Mutating a minibinder against HlyU

The target is a protein from Maritalea annotated as transcriptional activator HlyU, and the sequence used here may be just one domain of it. Its binding site is a surface of beta strands bordered by loops.

Target sequence: MSFFKKLFGGGDKAESGPKILGETTVEGLRIVAIEMRAGQEYQLCGRIERTHENGDMDAVQFIRADKLTSADMAEKATLAKGEQIIRERGKTLFDGGENV

Starting minibinder, 73 residues: SESEFLEQIMGFLEFFAENHPEAKEVVEKLKGLSSAKEFAEVIKEAVEKFENESTKEMFNTIVEILEDMLASQ

Predicted complex (target, then binder):
């Protein structure tokens, strides 16, 4: 339902959440490229989600020091990184305790 | 702006702390701060105390991001 809450604190802003640059699905998992502006550049930032049949959602976030010069480049780089993380972590992706 | 960027960083860290209880204390300390310099200083001190290497790596990445912003001012 809404266990994946806001990425930003604060009252009214909590309901809108961050902007999404784009998304894709890989192996049944949703990869989301999150808009994180750093001046005129974009930080590589995203999340990977798994929704169970009962409606529960697992999610992990990832961030890298890389910055991209356009929203299109940031979307592509972030989605590609998410796919790489899925490939490398496999079944352990949502076990917690480790940063992805 | 700096404040808008720090809000984005806080959102990322608050989500991280939901799944990494060891990070909750440092995230609460950051809520009272208003500059990237203060964020970086508090995080650097906290990183020395973490035992989980992947948690250290994430916070060190945040420090790198903050320092890049400070260098561009």

All structures and binding effects described here are computed, not measured.

The starting binder meets the site mainly through two helices. On helix 1, F5 and Q8 lie against the target loop around M36, and F12 rests on target C45, Q61, F62 and I63. On helix 4, T61, I62 and I65 gather around target I63. Each variant is made from, and compared with, the best design so far, called the parent. Mutations are always in the binder.

1. What does E7R/I65V do to the starting design? Predicted binding is greatly reduced. On helix 4, I65 touches target Q43, I63 and A65, while the shorter valine reaches only Q43. Position 7 on helix 1 has no stable contact in either form. Lost packing at 65 is the likelier cause, although the two mutations are not separated.

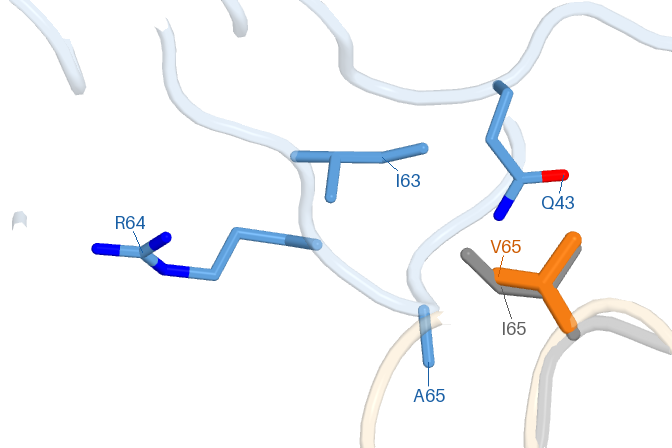
I65V beside target Q43, I63, R64 and A65, with the old side chain gray, the new one orange and target residues blue. Dashes in these pictures mark polar contacts in a single prediction; the discussion ignores those that don't recur across predictions.

2. What about E7S alone? Predicted binding is essentially unchanged, and the parent stays. Neither glutamate nor serine holds on to the target, which suggests that the negative charge here contributes little.

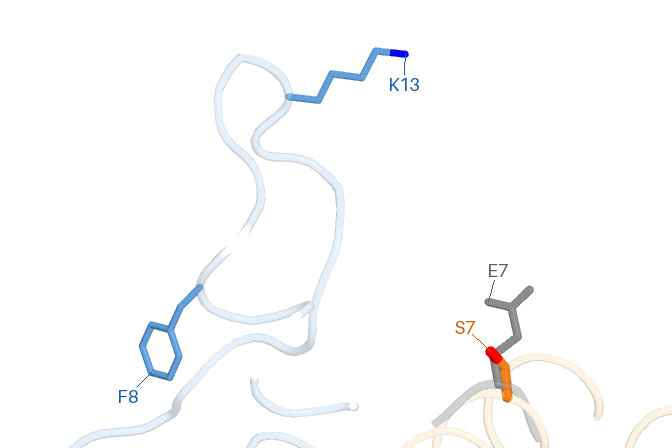
E7S, shown with target F8 and K13.

3. How does E14P fare? The modelled interaction gets much weaker. Neither residue has a lasting target contact, but proline lacks the backbone NH that a helix needs and probably distorts helix 1. The binder shifts, and nearby F12 loses its backbone hydrogen bond to target Q61 and its contact with target F62.

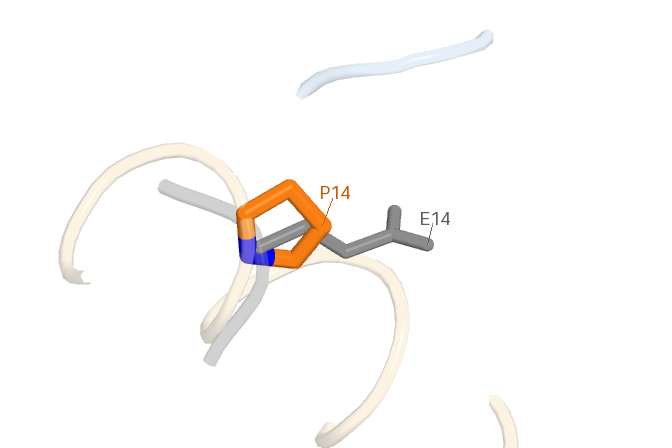
E14P, with the old binder superimposed on the new pose.

4. What happens with F12N? The variant is far less likely to bind, by the model, which finds no reliable placement for it. F12 normally covers target C45, Q61, F62 and I63 in the middle of the strand surface. A small, polar asparagine presumably cannot replace the ring on this largely nonpolar patch.

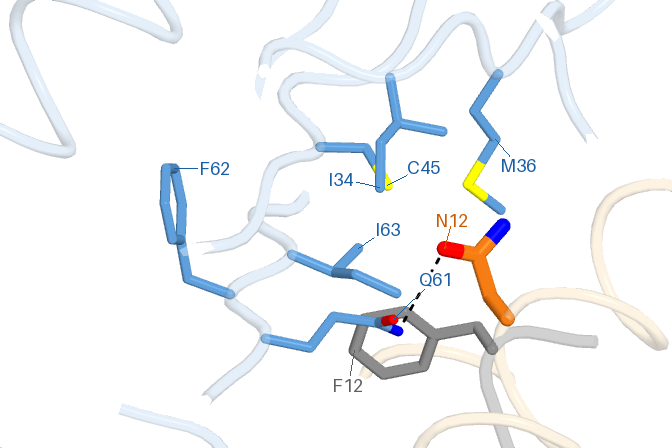
F12N, with target I34, M36, C45, Q61, F62 and I63.

5. What comes of M10V/G11E? Predicted binding is improved, and this variant becomes the parent. Neither helix 1 position contacts the target steadily, before or after. Elsewhere, binder M58 gains contact with target I63, binder D68 forms a salt bridge with target K67, and binder Q8 moves its hydrogen bond from the backbone of target R37 to that of E35. Replacing glycine may steady the helix, but neither mutation can be credited alone.

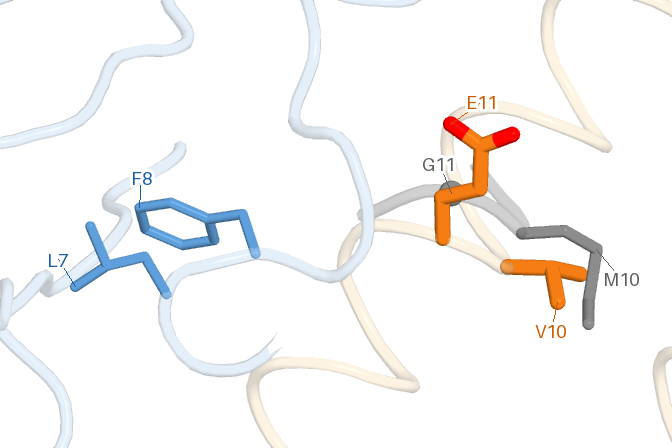
M10V and G11E, shown with target L7 and F8.

6. How does this parent respond to F16H/M69F? The modelled interaction gets weaker. On helix 1, histidine keeps F16's contact with target N99 and adds a hydrogen bond to it. On helix 4, M69 rests against target A38, whereas phenylalanine only grazes A38 and G39. The binder shifts and its F5 leaves target M36, so the added bond may not make up for disturbed packing.

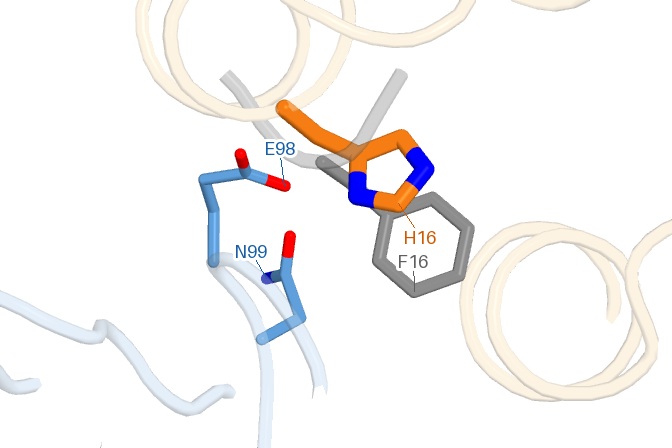
F16H beside target E98 and N99.

7. Does E64I make a difference? Predicted binding stays about level, so the mutation is not kept. E64 on helix 4 lies against target A65, which isoleucine only brushes. The salt bridge from binder D68 to target K67 also disappears, suggesting that it is dispensable.

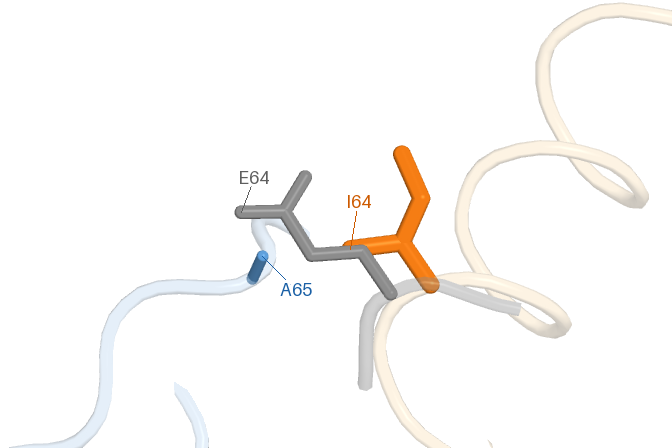
E64I beside target A65.

8. And E64L, at the same position? This variant is less likely to bind, by the model. Leucine also makes only glancing contact with target A65, and binder Q8 and H20 lose hydrogen bonds to the backbone of target E35 and G97, respectively. Isoleucine removes the same charge without penalty, and the contacts do not clearly explain the difference.

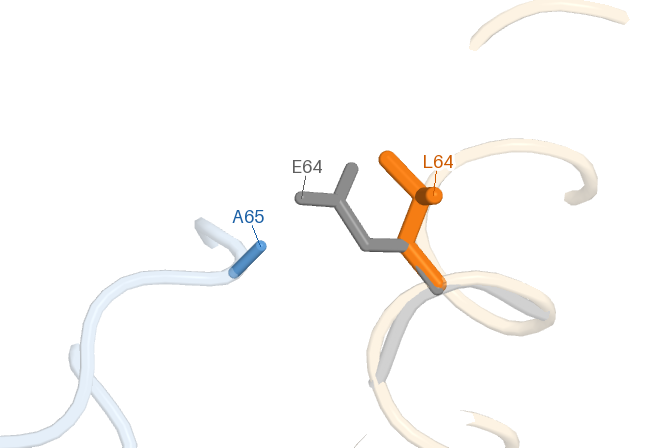
E64L beside target A65.

9. What is the effect of F15T/E57D? The modelled interaction is about as strong as before, and the parent is retained. F15 on helix 1 spans target A59, V60 and Q61, while threonine touches only Q61 in a shifted pose. On helix 4, aspartate gives up E57's faint contact with target N99. The ring at 15 appears to matter much less than the ring at 12.

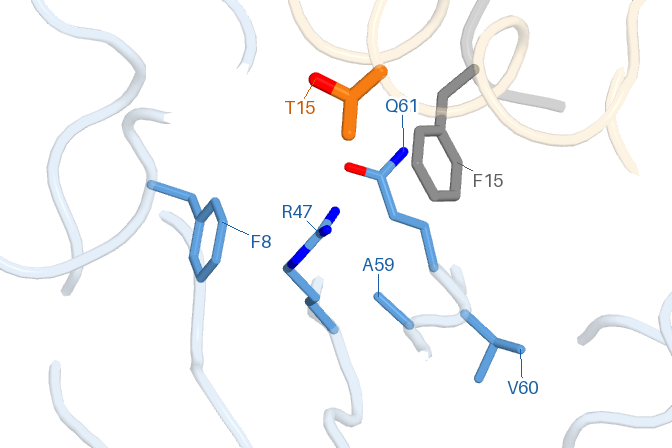
F15T, with target F8, R47, A59, V60 and Q61.

10. What does I9N do? Predicted binding is sharply reduced, and the binder can no longer be placed with confidence. I9 only skims target M36 and I63, so direct contacts hardly account for this. It may support helix 1 against the binder's core, or occupy a sheltered space where a polar amide lacks partners.

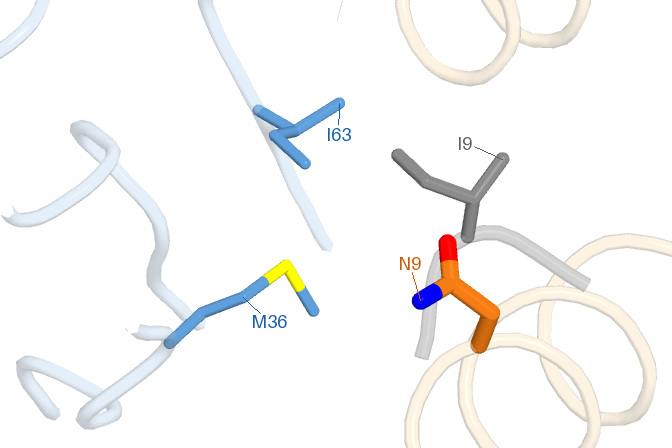
I9N, shown with target M36 and I63.

11. How does Q8M/S54Y compare with the parent? By the model, it is much less likely to bind. Methionine keeps Q8's contact with target M36 but cannot make its hydrogen bond to the backbone of target E35. On helix 4, tyrosine still lies against target E98 and N99 but loses serine's bond to the N99 backbone. Either loss, or the bulk of tyrosine, could be responsible.

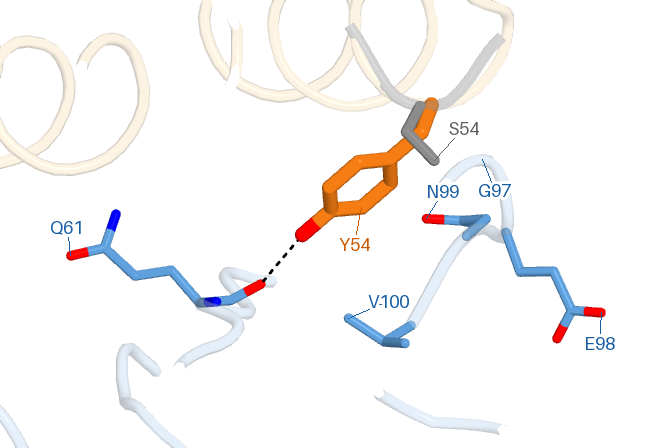
S54Y near target Q61 and G97 to V100, with the old binder superimposed on the new pose.

12. What follows from I65L? The modelled interaction becomes far weaker. Leucine keeps contact with target Q43 and I63 but loses A65, and the binder shifts. The two side chains are the same size and differ in where they branch, so this spot seems to select for shape as well as nonpolar character.

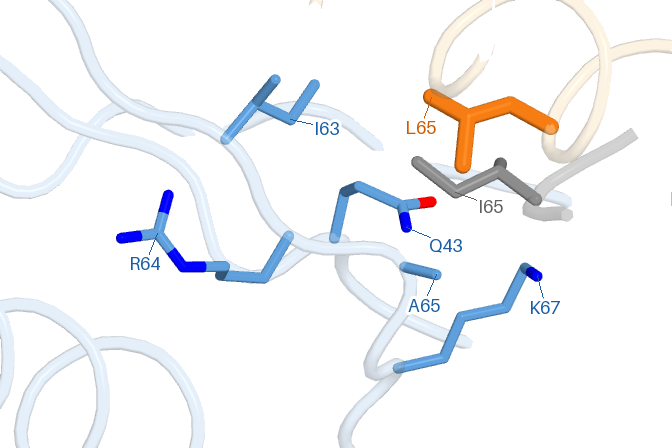
I65L, with target Q43, I63, R64, A65 and K67.

13. What happens with F15M? The modelled interaction gets stronger, and F15M joins M10V/G11E in the parent. Phenylalanine lies over target A59, V60 and Q61. In a shifted pose, methionine reaches target P18, I34, R47 and Q61, and its backbone forms a hydrogen bond with R47. Binder F12 also gains contact with target I34 and M36. A flexible, unbranched side chain may let helix 1 settle where a rigid ring does not.

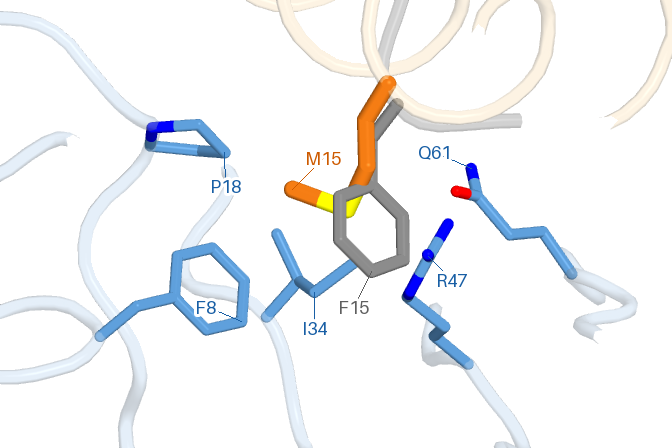
F15M near target F8, P18, I34, R47 and Q61, with the old binder superimposed on the new pose.

14. How does M58L fare? Predicted binding hardly moves, and methionine stays. This helix 4 position trades contact with target Q61 for contact with target F62 and I63. Either nonpolar side chain seems able to cover this stretch of strand.

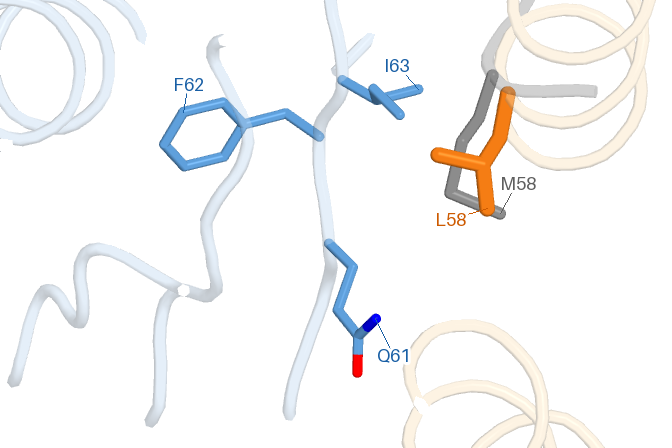
M58L beside target Q61, F62 and I63.

15. What does F12L bring? It brings a large reduction in predicted binding. Leucine still touches target M36, C45, Q61 and I63, but the contact with target I34 and the backbone hydrogen bond to Q61 are gone. Binder M15 also lets go of target R47. Together with F12N, this suggests that the patch needs the breadth of the ring, and that being nonpolar is not enough.

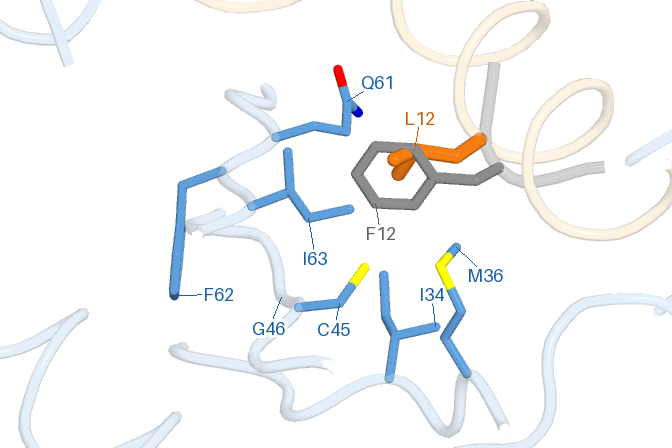
F12L among target I34, M36, C45, G46, Q61, F62 and I63.

16. Where does E53I/I65Y lead? The variant is far less likely to bind, by the model, and has no dependable bound pose. In the parent, E53 on helix 4 has no regular target partner, while I65 fits among target Q43, I63 and A65. Tyrosine is plausibly too large for that space, though an effect of E53I cannot be excluded.

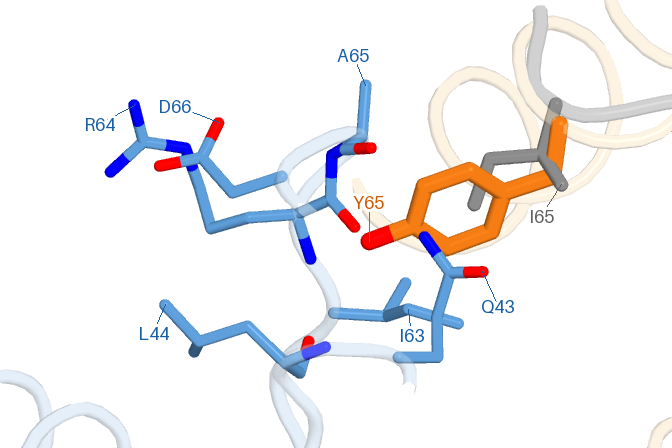
I65Y near target Q43, L44 and I63 to D66, with the variant superimposed on the parent's pose.

17. What about F5W/I65L? Predicted binding is much reduced. F5 on helix 1 touches target M36 and A38, whereas tryptophan keeps only A38. Leucine this time retains the partners of isoleucine, target Q43, I63 and A65, yet binder F12 and M15 lose their backbone hydrogen bonds to the target. Because I65L alone is costly in an earlier parent, the share due to F5W is uncertain.

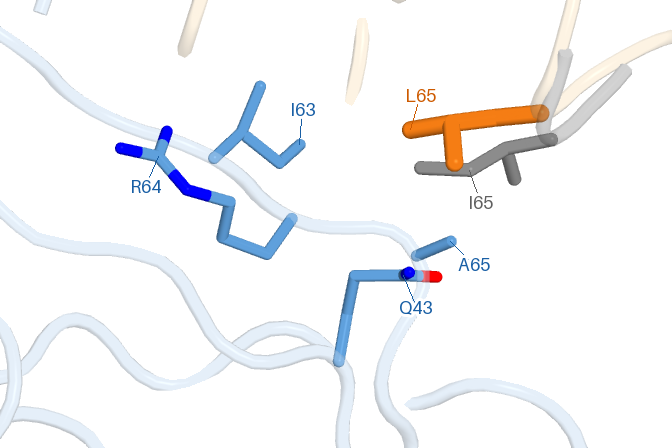
I65L beside target Q43, I63, R64 and A65.

18. Does E53L/E57K alter the picture? The variant is about as likely to bind, by the model, and is not carried forward. Position 53 still has no steady contact. E57 grazes target V100, while lysine sits near the like charge of target R89. Binder S54 gains packing against target E98 and N99, which may offset both that repulsion and binder M15's lost contacts with target R47.

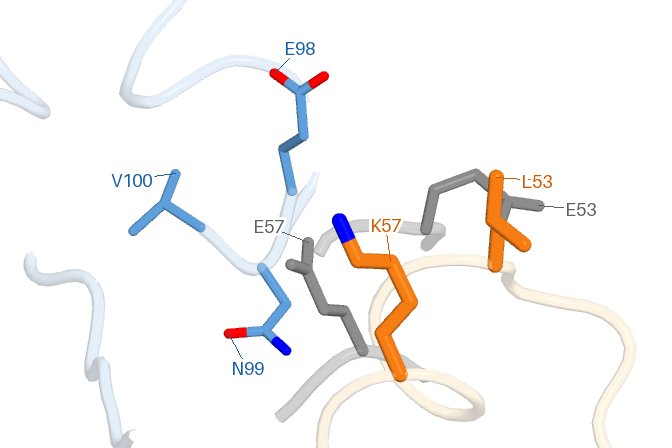
E53L and E57K, shown with target E98, N99 and V100.

19. What results from N19T/S54N? Predicted binding is roughly unchanged, so the parent stands. On helix 1, threonine keeps N19's contact with target A59 but drops its hydrogen bonds to target R47 and the backbone of target M57. Asparagine at 54 only brushes target R89, with which serine forms a hydrogen bond. These bonds may add little because water competes for the same groups.

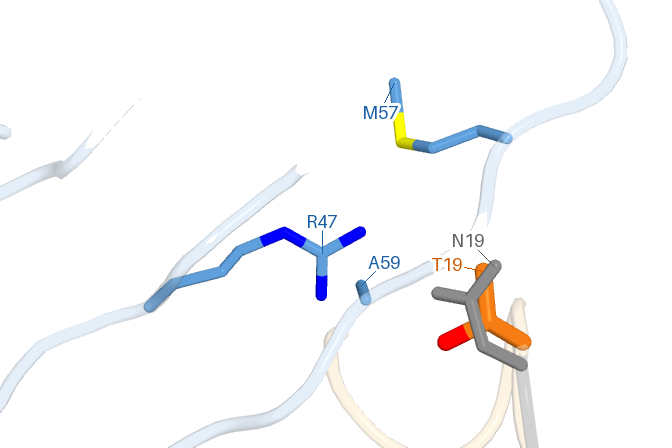
N19T beside target R47, M57 and A59.

The best design overall is M10V/G11E/F15M, whose predicted binding is improved over the start and whose interface is modelled with confidence.

Final sequence: SESEFLEQIVEFLEMFAENHPEAKEVVEKLKGLSSAKEFAEVIKEAVEKFENESTKEMFNTIVEILEDMLASQ

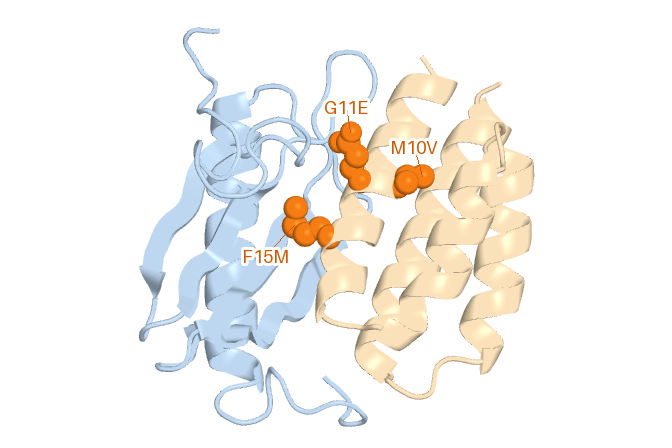
The whole final complex, with the target pale blue, the binder pale orange and the side chains that differ from the start as orange spheres.

What does this target want from a binder? The predictions favor closely fitted nonpolar side chains on the surface around target M36, C45 and I63. In the binder, that means phenylalanine at 12, isoleucine at 65 among target Q43, I63 and A65, and a supporting isoleucine at 9. They also favor a flexible methionine at 15, reaching toward target P18 and I34, and the V10/E11 pair outside the contact surface. Binder F5 and Q8 hold the target loop around M36, though they are changed only in double variants, and binder T61 and I62 touch target I63 but are untested.

The model is more tolerant at binder positions 7, 19, 57 and 58, and at 64 it accepts isoleucine but not leucine. It argues against proline within helix 1, a polar asparagine at 9 or 12, a smaller side chain in place of the ring at 12, and changes of size or branching at 65.